How does an antibody grip a surface that mixes greasy methionines and small alanines with charged glutamates? Nonpolar groups favor burial, while a carboxylate needs polar partners to make up for the water it loses. This site, on an archaeal peroxiredoxin, presents both problems across its helices and loops.

Target sequence: MMTMETTRSEVRKKNKLVLVVSKGTLDGAYPAFILATTAAAQGMDVYMYFTFGGMKLLTKGQLENLSTSKDLGLTTEQLKELVARGGMPTIDQMLKMAAEAGVHINACSPTMKLFGTTKENLVLPEADVVGASTFLEWASDPDAITLFI

Starting antibody Fv: VH: EVQLQESGPSLVKPSQTLSLTCSVTGDSIRGRYWSWIRKFPGNKLEYMGYISTSGSTYYHPSLKSRISITRDTSKNQYYLQLNSVTTEDTATYYCARPPQDYWGQGTSVTVSS VL: DIVLTQSPATLSVTPGDSVSLSCRASQSVWMFLHWYQQKSHESPRLLIKYASILNSGIPSRFSGSGSGTDFTLSINSVETEDFGMYFCQQLFKYPYTFGGGTKLEIK

A model of the two together, with the target as the first chain:
């Protein structure tokens, strides 16, 4: 008999949030940053991975000129007015606030190569440049919630 | 558990430079933002600035000409330098991790001739 | 700069009382407002994050509410260890600013 490595009953809660941010629209950016910032405030370890359209949110000159989803039924000017009237921060502010709160900001390396984007073009010098294999390391964590936005 | 501790002089003469060190244990400073905050007599708190994960800095506009925040990731320390101090810089100085969930114990600094 | 006005300046209560402390911002800070407690000769302690999220390790008698310009910290059944200074801080717009504080003292 033996072993005395007994089975333990463990209760695991989800302590990590992994977000793929693929949309460079104004209306897609807000949910991504709200979820990331809120999860960080609740003590979760948060990873954002910006790819394709989402790379606009990290890129100087593009972050200021985001489009708005056709499905929303609002022009970009109308959406900006609603956001401002609601007192919400700009996307630039949301990105900085997420970084200050410890959210891991990650730029997709293949996307940067495809678009000719350099690390100097990023609005956040601290953003890491990583590939899909690194993303999958985070997403493979059994304690992670993974969302594609 | 992350812990922060300030060290440096408790008395500085006017026109001199105040230099403080924050020693961090329990995590690497490389992965986060780090801030300095001071509390004046009379319970007024001032956010002085931060250093980011890339080493870039933000400084309060009223301090921008006199303040420097730097770090040494190999020592797991970051630093405050405040030049040309006056008696109005007399305060308790805190290091803190944004968005300020961990604070050092504070160090009292008097600027007096 | 965004000015945070805390009221009252001093609040005198008996242990067991329930209290509310006010922080008013001169312009909207949305929900980017934190509450801190500071007891004599101690460093500030983060109580409430982003207007309403209780920081880890803080007793559930503390709660926060509000958004935009008007914020409230509530303490349900004040305990003797709760006496001290309370500060709000906005993290919406640089420079980040603190309120002037409310002193919670024993009656």
């Amino acid at each position: 008999m033996m072993t005395m490595e007994t089975t333990r009953s463990e209760v695991r809660k989800k302590n990590k949030l992994v977000l793929v941010v693929s949309k460079g629209t104004l209306d897609g950016a807000y949910p991504a940053f709200i979820l990331a910032t809120t999860a960080a405030a609740q003590g979760m370890d948060v990873y954002m991975y910006f790819t394709f359209g989402g790379m606009k949110l990290l890129t100087k000159g593009q972050l200021e000129n985001l489009s708005t989803s056709k499905d929303l039924g609002l022009t970009t000017e109308q959406l900006k007015e609603l956001v401002a009237r609601g007192g919400m921060p700009t996307i630039d502010q949301m990105l900085k606030m997420a970084a200050e709160a410890g959210v891991h900001i990650n730029a997709c390396s293949p996307t940067m190569k495809l678009f000719g984007t350099t690390k100097e073009n990023l609005v956040l010098p601290e953003a890491d440049v990583v590939g899909a294999s690194t993303f999958l390391e985070w997403a493979s964590d059994p304690d992670a919630i993974t969302l594609f936005i | 558990e992350v812990q922060l501790q300030e060290s440096g002089p408790s008395l500085v003469k006017p026109s001199q430079t105040l230099s403080l060190t924050c020693s961090v244990t329990g995590d690497s400073i490389r992965g986060r933002y780090w801030s300095w905050i001071r509390k004046f007599p009379g319970n007024k708190l001032e956010y002085m600035g931060y250093i980011s994960t890339s080493g870039s800095t933000y400084y309060h506009p009223s301090l921008k000409s006199r303040i420097s925040i730097t770090r040494d990731t190999s020592k797991n320390q970051y630093y405050l330098q405040l030049n040309s101090v006056t008696t109005e810089d007399t305060a308790t100085y805190y290091c803190a991790r944004p968005p300020q969930d961990y604070w050092g114990q504070g160090t009292s600094v008097t600027v007096s001739s | 700069d965004i000015v945070l006005t805390q009221s009252p300046a001093t609040l005198s209560v008996t242990p067991g009382d329930s209290v509310s402390l006010s922080c008013r911002a001169s312009q909207s800070v949305w929900m980017f407002l934190h509450w801190y407690q500071q007891k004599s000769h101690e460093s500030p302690r983060l109580l409430i994050k982003y207007a309403s999220i209780l920081n880890s390790g803080i007793p559930s008698r503390f709660s926060g509410s509000g958004s935009g310009t008007d914020f409230t910290l509530s303490i349900n059944s004040v305990e003797t260890e709760d006496f001290g200074m309370y500060f709000c801080q906005q993290l919406f717009k640089y420079p980040y600013t603190f309120g002037g504080g409310t002193k919670l003292e024993i009656k």

Numbering runs sequentially along each chain. All structures here are modelled, so every effect on binding is a prediction. Each round is compared with the reference, the best design so far.

## Round 1: Light-chain 30 and 92

What does light-chain W30F+F92Y do to predicted affinity? W30, in CDR-L1, lies against target I34, G87, M88, P89 and M94. F92, in CDR-L3, touches target M88 and P89, and its backbone hydrogen-bonds to Q93.

Result: Lowers it sharply. No reliable pose emerges. A smaller ring at 30 may cover this nonpolar patch poorly, but either swap could be responsible.

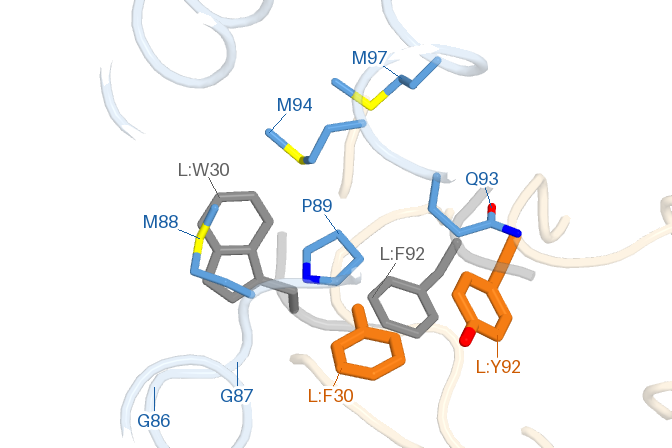
Light-chain W30F+F92Y near target M88, P89 and M94, with old side chains gray, new ones orange and target residues blue. In every panel, a dashed line is a polar contact in that particular model; the text counts only contacts that most of the models share.

## Round 2: Light-chain 28 and 96

Should light-chain S28L+Y96W go forward? S28 grazes target G87, while Y96 both rests against and hydrogen-bonds to target E100.

Result: No; it seems to undermine modelled binding badly. The antibody's placement becomes uncertain. Tryptophan is bulkier and lacks tyrosine's hydroxyl, which may matter beside a carboxylate, though the leucine could also contribute.

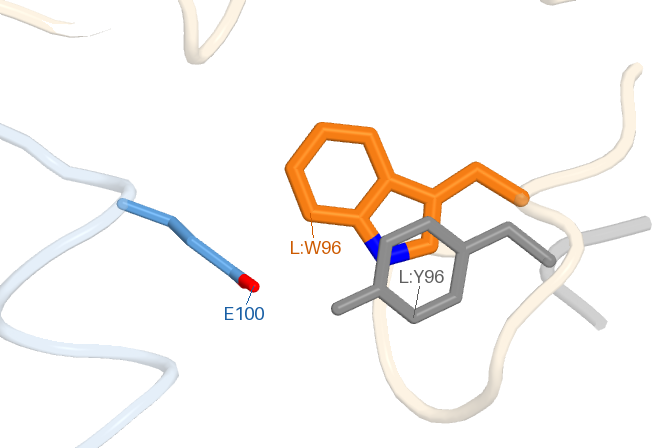
Light-chain Y96W beside target E100.

## Round 3: Light-chain 28 and 91

Quick check on light-chain S28P+L91I: gain, loss, or wash? S28 only skims target G87, as L91 does target M97.

Result: A large predicted loss, without a dependable pose. Such faint contacts explain little. Proline or a branched isoleucine might distort its loop.

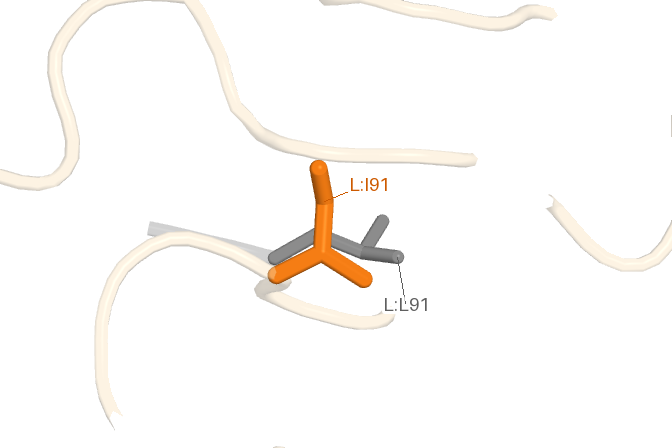
Light-chain L91I, with no target residue close enough to draw.

## Round 4: Heavy-chain 33

Does heavy-chain Y33K improve complementarity at the interface? Y33, in CDR-H1, sits against target A99, E100 and E126 and hydrogen-bonds to E126.

Result: No, predicted binding worsens greatly, and the docking is unresolved. A positive charge looks attractive near two glutamates, but flexible lysine probably cannot replace a flat ring with a positioned hydroxyl.

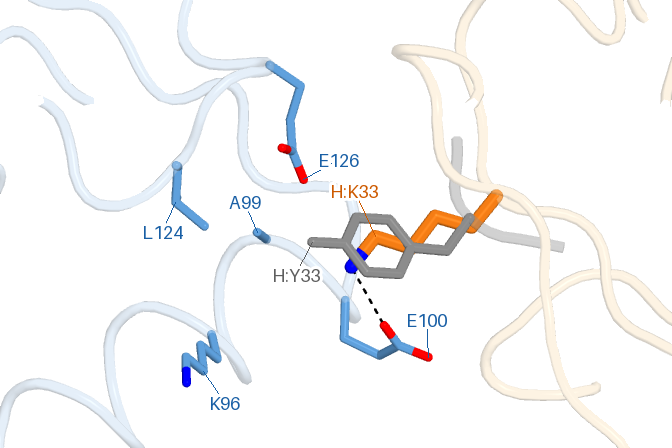
Heavy-chain Y33K among target K96, A99, E100, L124 and E126.

## Round 5: Heavy-chain 33 and 53

What does heavy-chain Y33I+T53V do to computed affinity? Y33 spans target A99, E100 and E126, while T53, in CDR-H2, brushes E126.

Result: Lowers it steeply, leaving no trustworthy pose. Both swaps remove hydroxyls near an acid. Losing Y33 may be enough, given round 4, but their effects are not separated.

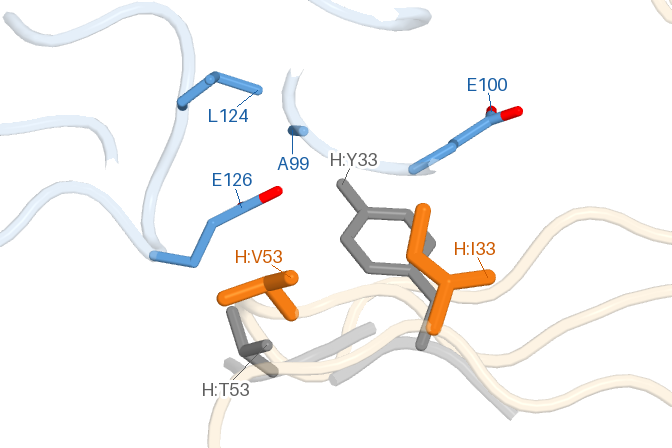
Heavy-chain Y33I+T53V laid onto the earlier design's pose, near target A99, E100, L124 and E126.

## Round 6: Heavy-chain 32

Should heavy-chain R32I be adopted? R32, in CDR-H1, leans on target loop residue G102.

Result: No; predicted binding suffers severely, and no convincing complex forms. Glycine offers only backbone, which arginine's long, polar side chain may suit better than a short hydrocarbon does.

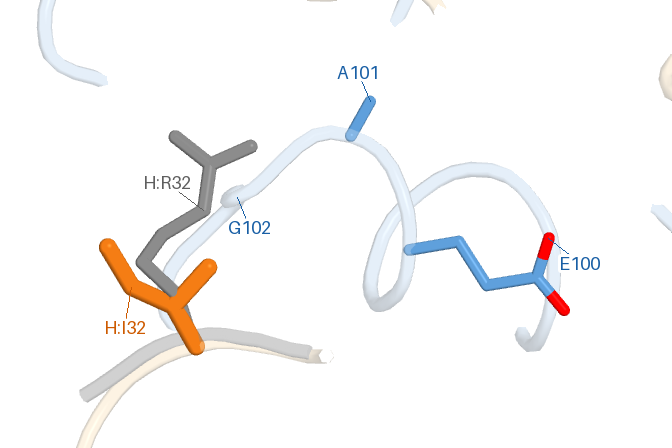
Heavy-chain R32I laid onto the earlier design's pose, beside target E100, A101 and G102.

## Round 7: Light-chain 91

Is light-chain L91Y a gain, a loss, or a wash? L91, in CDR-L3, makes only glancing contact with target M97.

Result: A large computed loss, with the pose in doubt. Since the isoleucine variant also fared badly, albeit with a second swap, this position may be sensitive to side-chain shape.

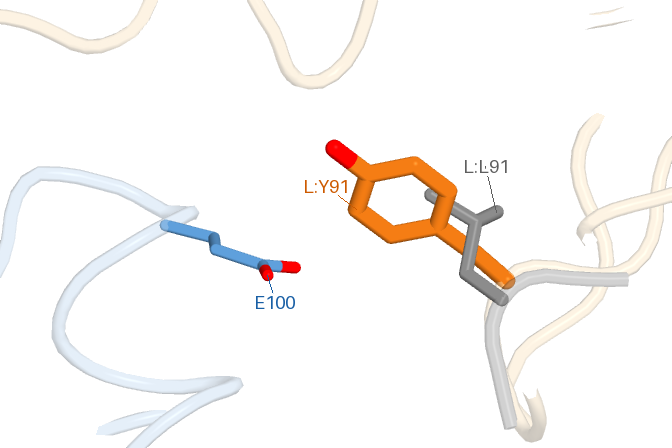
Light-chain L91Y near target E100.

## Round 8: Heavy-chain 98

Does heavy-chain P98N make for a better fit? P98, in CDR-H3, lies just within reach of target E100.

Result: Yes, predicted binding improves, and this becomes the reference. N98 also only grazes E100, so the contacts do not explain the gain. An amide may be a better neighbor for the acid, or removing proline may relax the loop.

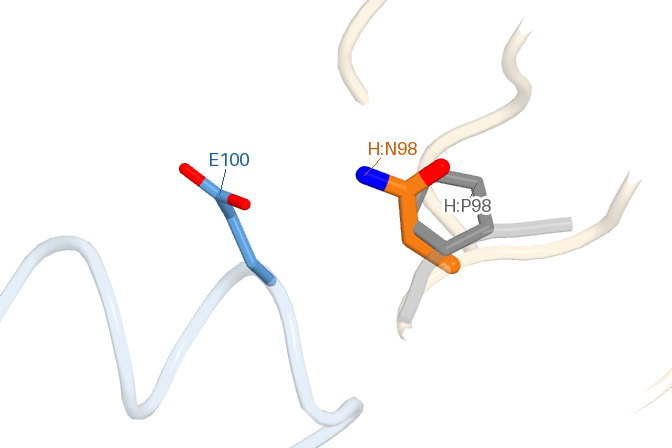
Heavy-chain P98N beside target E100.

## Round 9: Heavy-chain 52

What does heavy-chain S52P do to expected affinity? S52, in CDR-H2, lightly touches target E126.

Result: Nothing meaningful; the reference stays. P52 settles against E126, and heavy-chain N98 gains a hydrogen bond to target E100. Proline cannot donate a hydrogen bond, which may offset the closer fit.

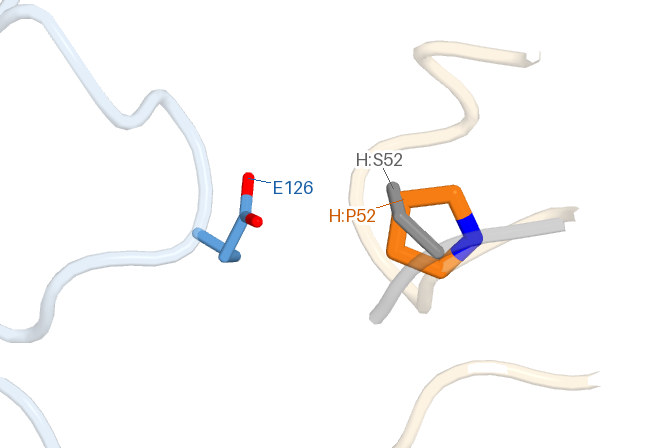
Heavy-chain S52P beside target E126.

## Round 10: Heavy-chain 32 and light-chain 96

Should heavy-chain R32L plus light-chain Y96F go forward? R32 contacts target G102, and Y96 gives target E100 both ring contact and a hydrogen bond.

Result: No; modelled binding falls drastically, and no pose is credible. Both swaps strip polar groups. Round 6 suggests that losing arginine could suffice, so the cost of removing the hydroxyl remains unknown.

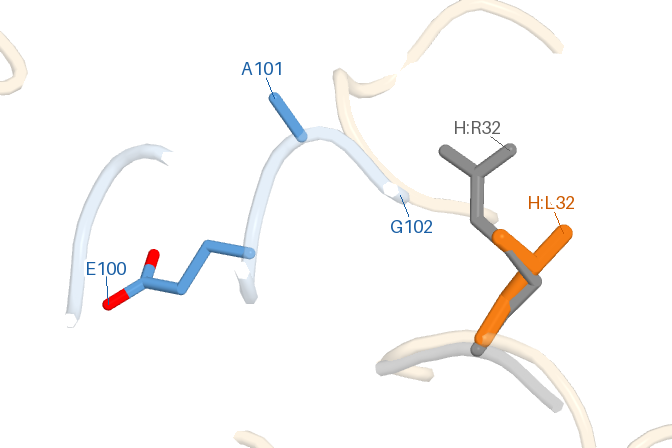
Heavy-chain R32L laid onto the earlier design's pose, near target E100, A101 and G102.

## Round 11: Light-chain 32 and 55

Quick check on light-chain F32Y+N55D: gain, loss, or wash? In the reference, F32 of CDR-L1 rests on target M97, while N55 of CDR-L2 has no lasting target contact.

Result: A predicted gain, and both swaps enter the reference. Y32 reaches target P89 as well as M97, although light-chain I53 loses contact with target Q42. D55 makes no steady contact. Broader coverage by tyrosine is a plausible reason, but neither swap is tested alone.

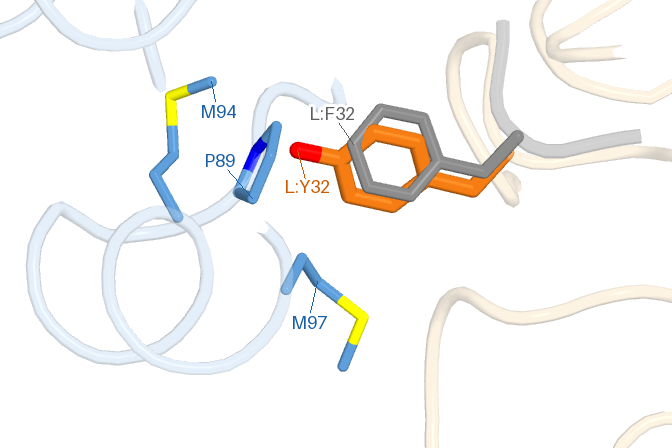
Light-chain F32Y near target P89, M94 and M97.

## Round 12: Light-chain 94

Does light-chain Y94D improve complementarity? Y94, in CDR-L3, hydrogen-bonds to target E100.

Result: No, predicted binding is about unchanged, and Y94 stays. D94 forms a salt bridge with target K96 instead. Heavy-chain Y50 trades contact with target E100 for a hydrogen bond to K96. At target E126, heavy-chain T53 gains contact and a hydrogen bond, while heavy-chain Y33 loses its packing and S52 its hydrogen bond. These exchanges apparently cancel.

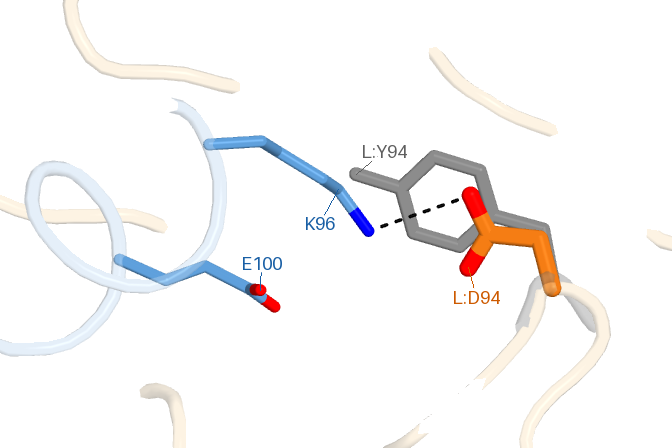
Light-chain Y94D with target K96 and E100.

## Round 13: Heavy-chain 53

What does heavy-chain T53L do to predicted affinity? T53 sits at the fringe of target E126.

Result: Lowers it; the reference stands. L53 presses against E126, but heavy-chain S52 loses its contact and hydrogen bond there, and heavy-chain Y50 leaves target E100. A nonpolar group seems to displace a better partner for the carboxylate, which also fits the valine of round 5.

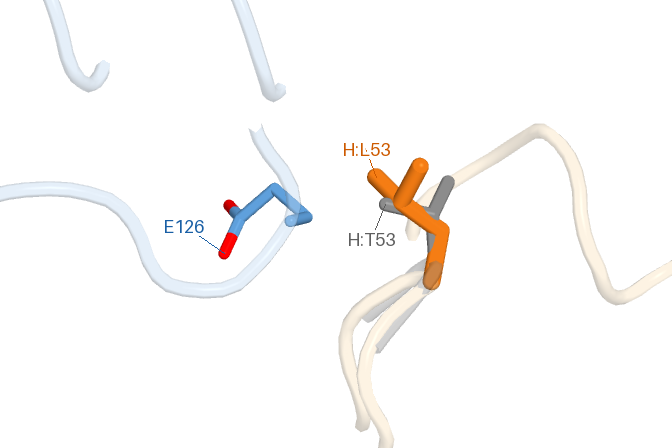
Heavy-chain T53L beside target E126.

## Round 14: Light-chain 52 and 92

Should light-chain S52E+F92M be adopted? S52, in CDR-L2, has no consistent target contact. F92 touches target M88 and P89 and bonds to Q93 through its backbone.

Result: Yes; it seems to boost computed binding, and both swaps are kept. M92 retains P89 and Q93 but gives up M88, while E52 finds no steady partner. Light-chain S28 now nestles against target G87 and hydrogen-bonds to its backbone, and heavy-chain N98 bonds to target E100. Flexible methionine may let the loops settle, though the credit cannot be divided.

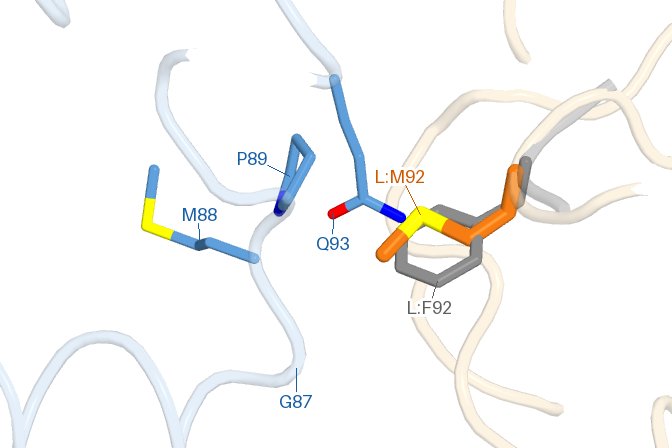
Light-chain F92M near target G87, M88, P89 and Q93.

## What the target wants

The best design carries heavy-chain P98N and light-chain F32Y+S52E+N55D+F92M. It is predicted to bind far better than the start, with a confidently modelled interface.

Final sequence: VH: EVQLQESGPSLVKPSQTLSLTCSVTGDSIRGRYWSWIRKFPGNKLEYMGYISTSGSTYYHPSLKSRISITRDTSKNQYYLQLNSVTTEDTATYYCARNPQDYWGQGTSVTVSS VL: DIVLTQSPATLSVTPGDSVSLSCRASQSVWMYLHWYQQKSHESPRLLIKYAEILDSGIPSRFSGSGSGTDFTLSINSVETEDFGMYFCQQLMKYPYTFGGGTKLEIK

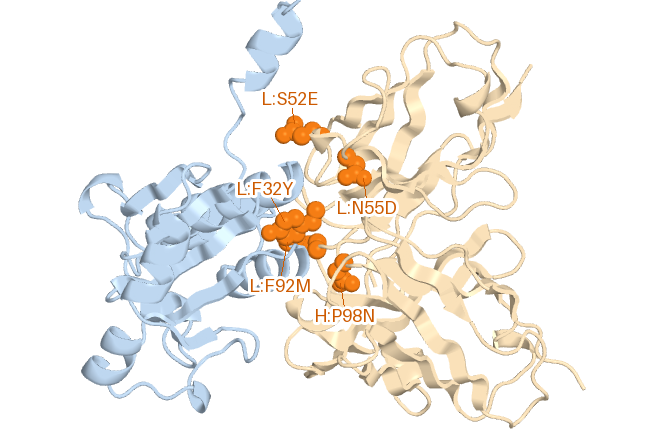
The final complex, with the target pale blue, the binder pale orange and side chains that differ from the start as orange spheres.

The predictions favor broad cover for the target's nonpolar patch around P89, M94 and M97, supplied by light-chain W30, Y32, L91 and M92. Light-chain K49, Y50 and I53 meet target A41, though none is varied.

They also favor neutral hydrogen-bond donors around the acids. Heavy-chain N98 and light-chain Y94 and Y96 serve target E100, while heavy-chain Y33, S52 and S54 serve E126. Heavy-chain R32 supplies a long polar side chain, bonding to the backbone of target A101. Light-chain 94 tolerates aspartate and heavy-chain 52 proline, without predicted benefit.

The models argue against replacing heavy-chain Y33, making heavy-chain 32 or 53 aliphatic, or putting tyrosine at light-chain 91. Light-chain S28, W30 and Y96 also look worth keeping, although that evidence comes only from paired swaps.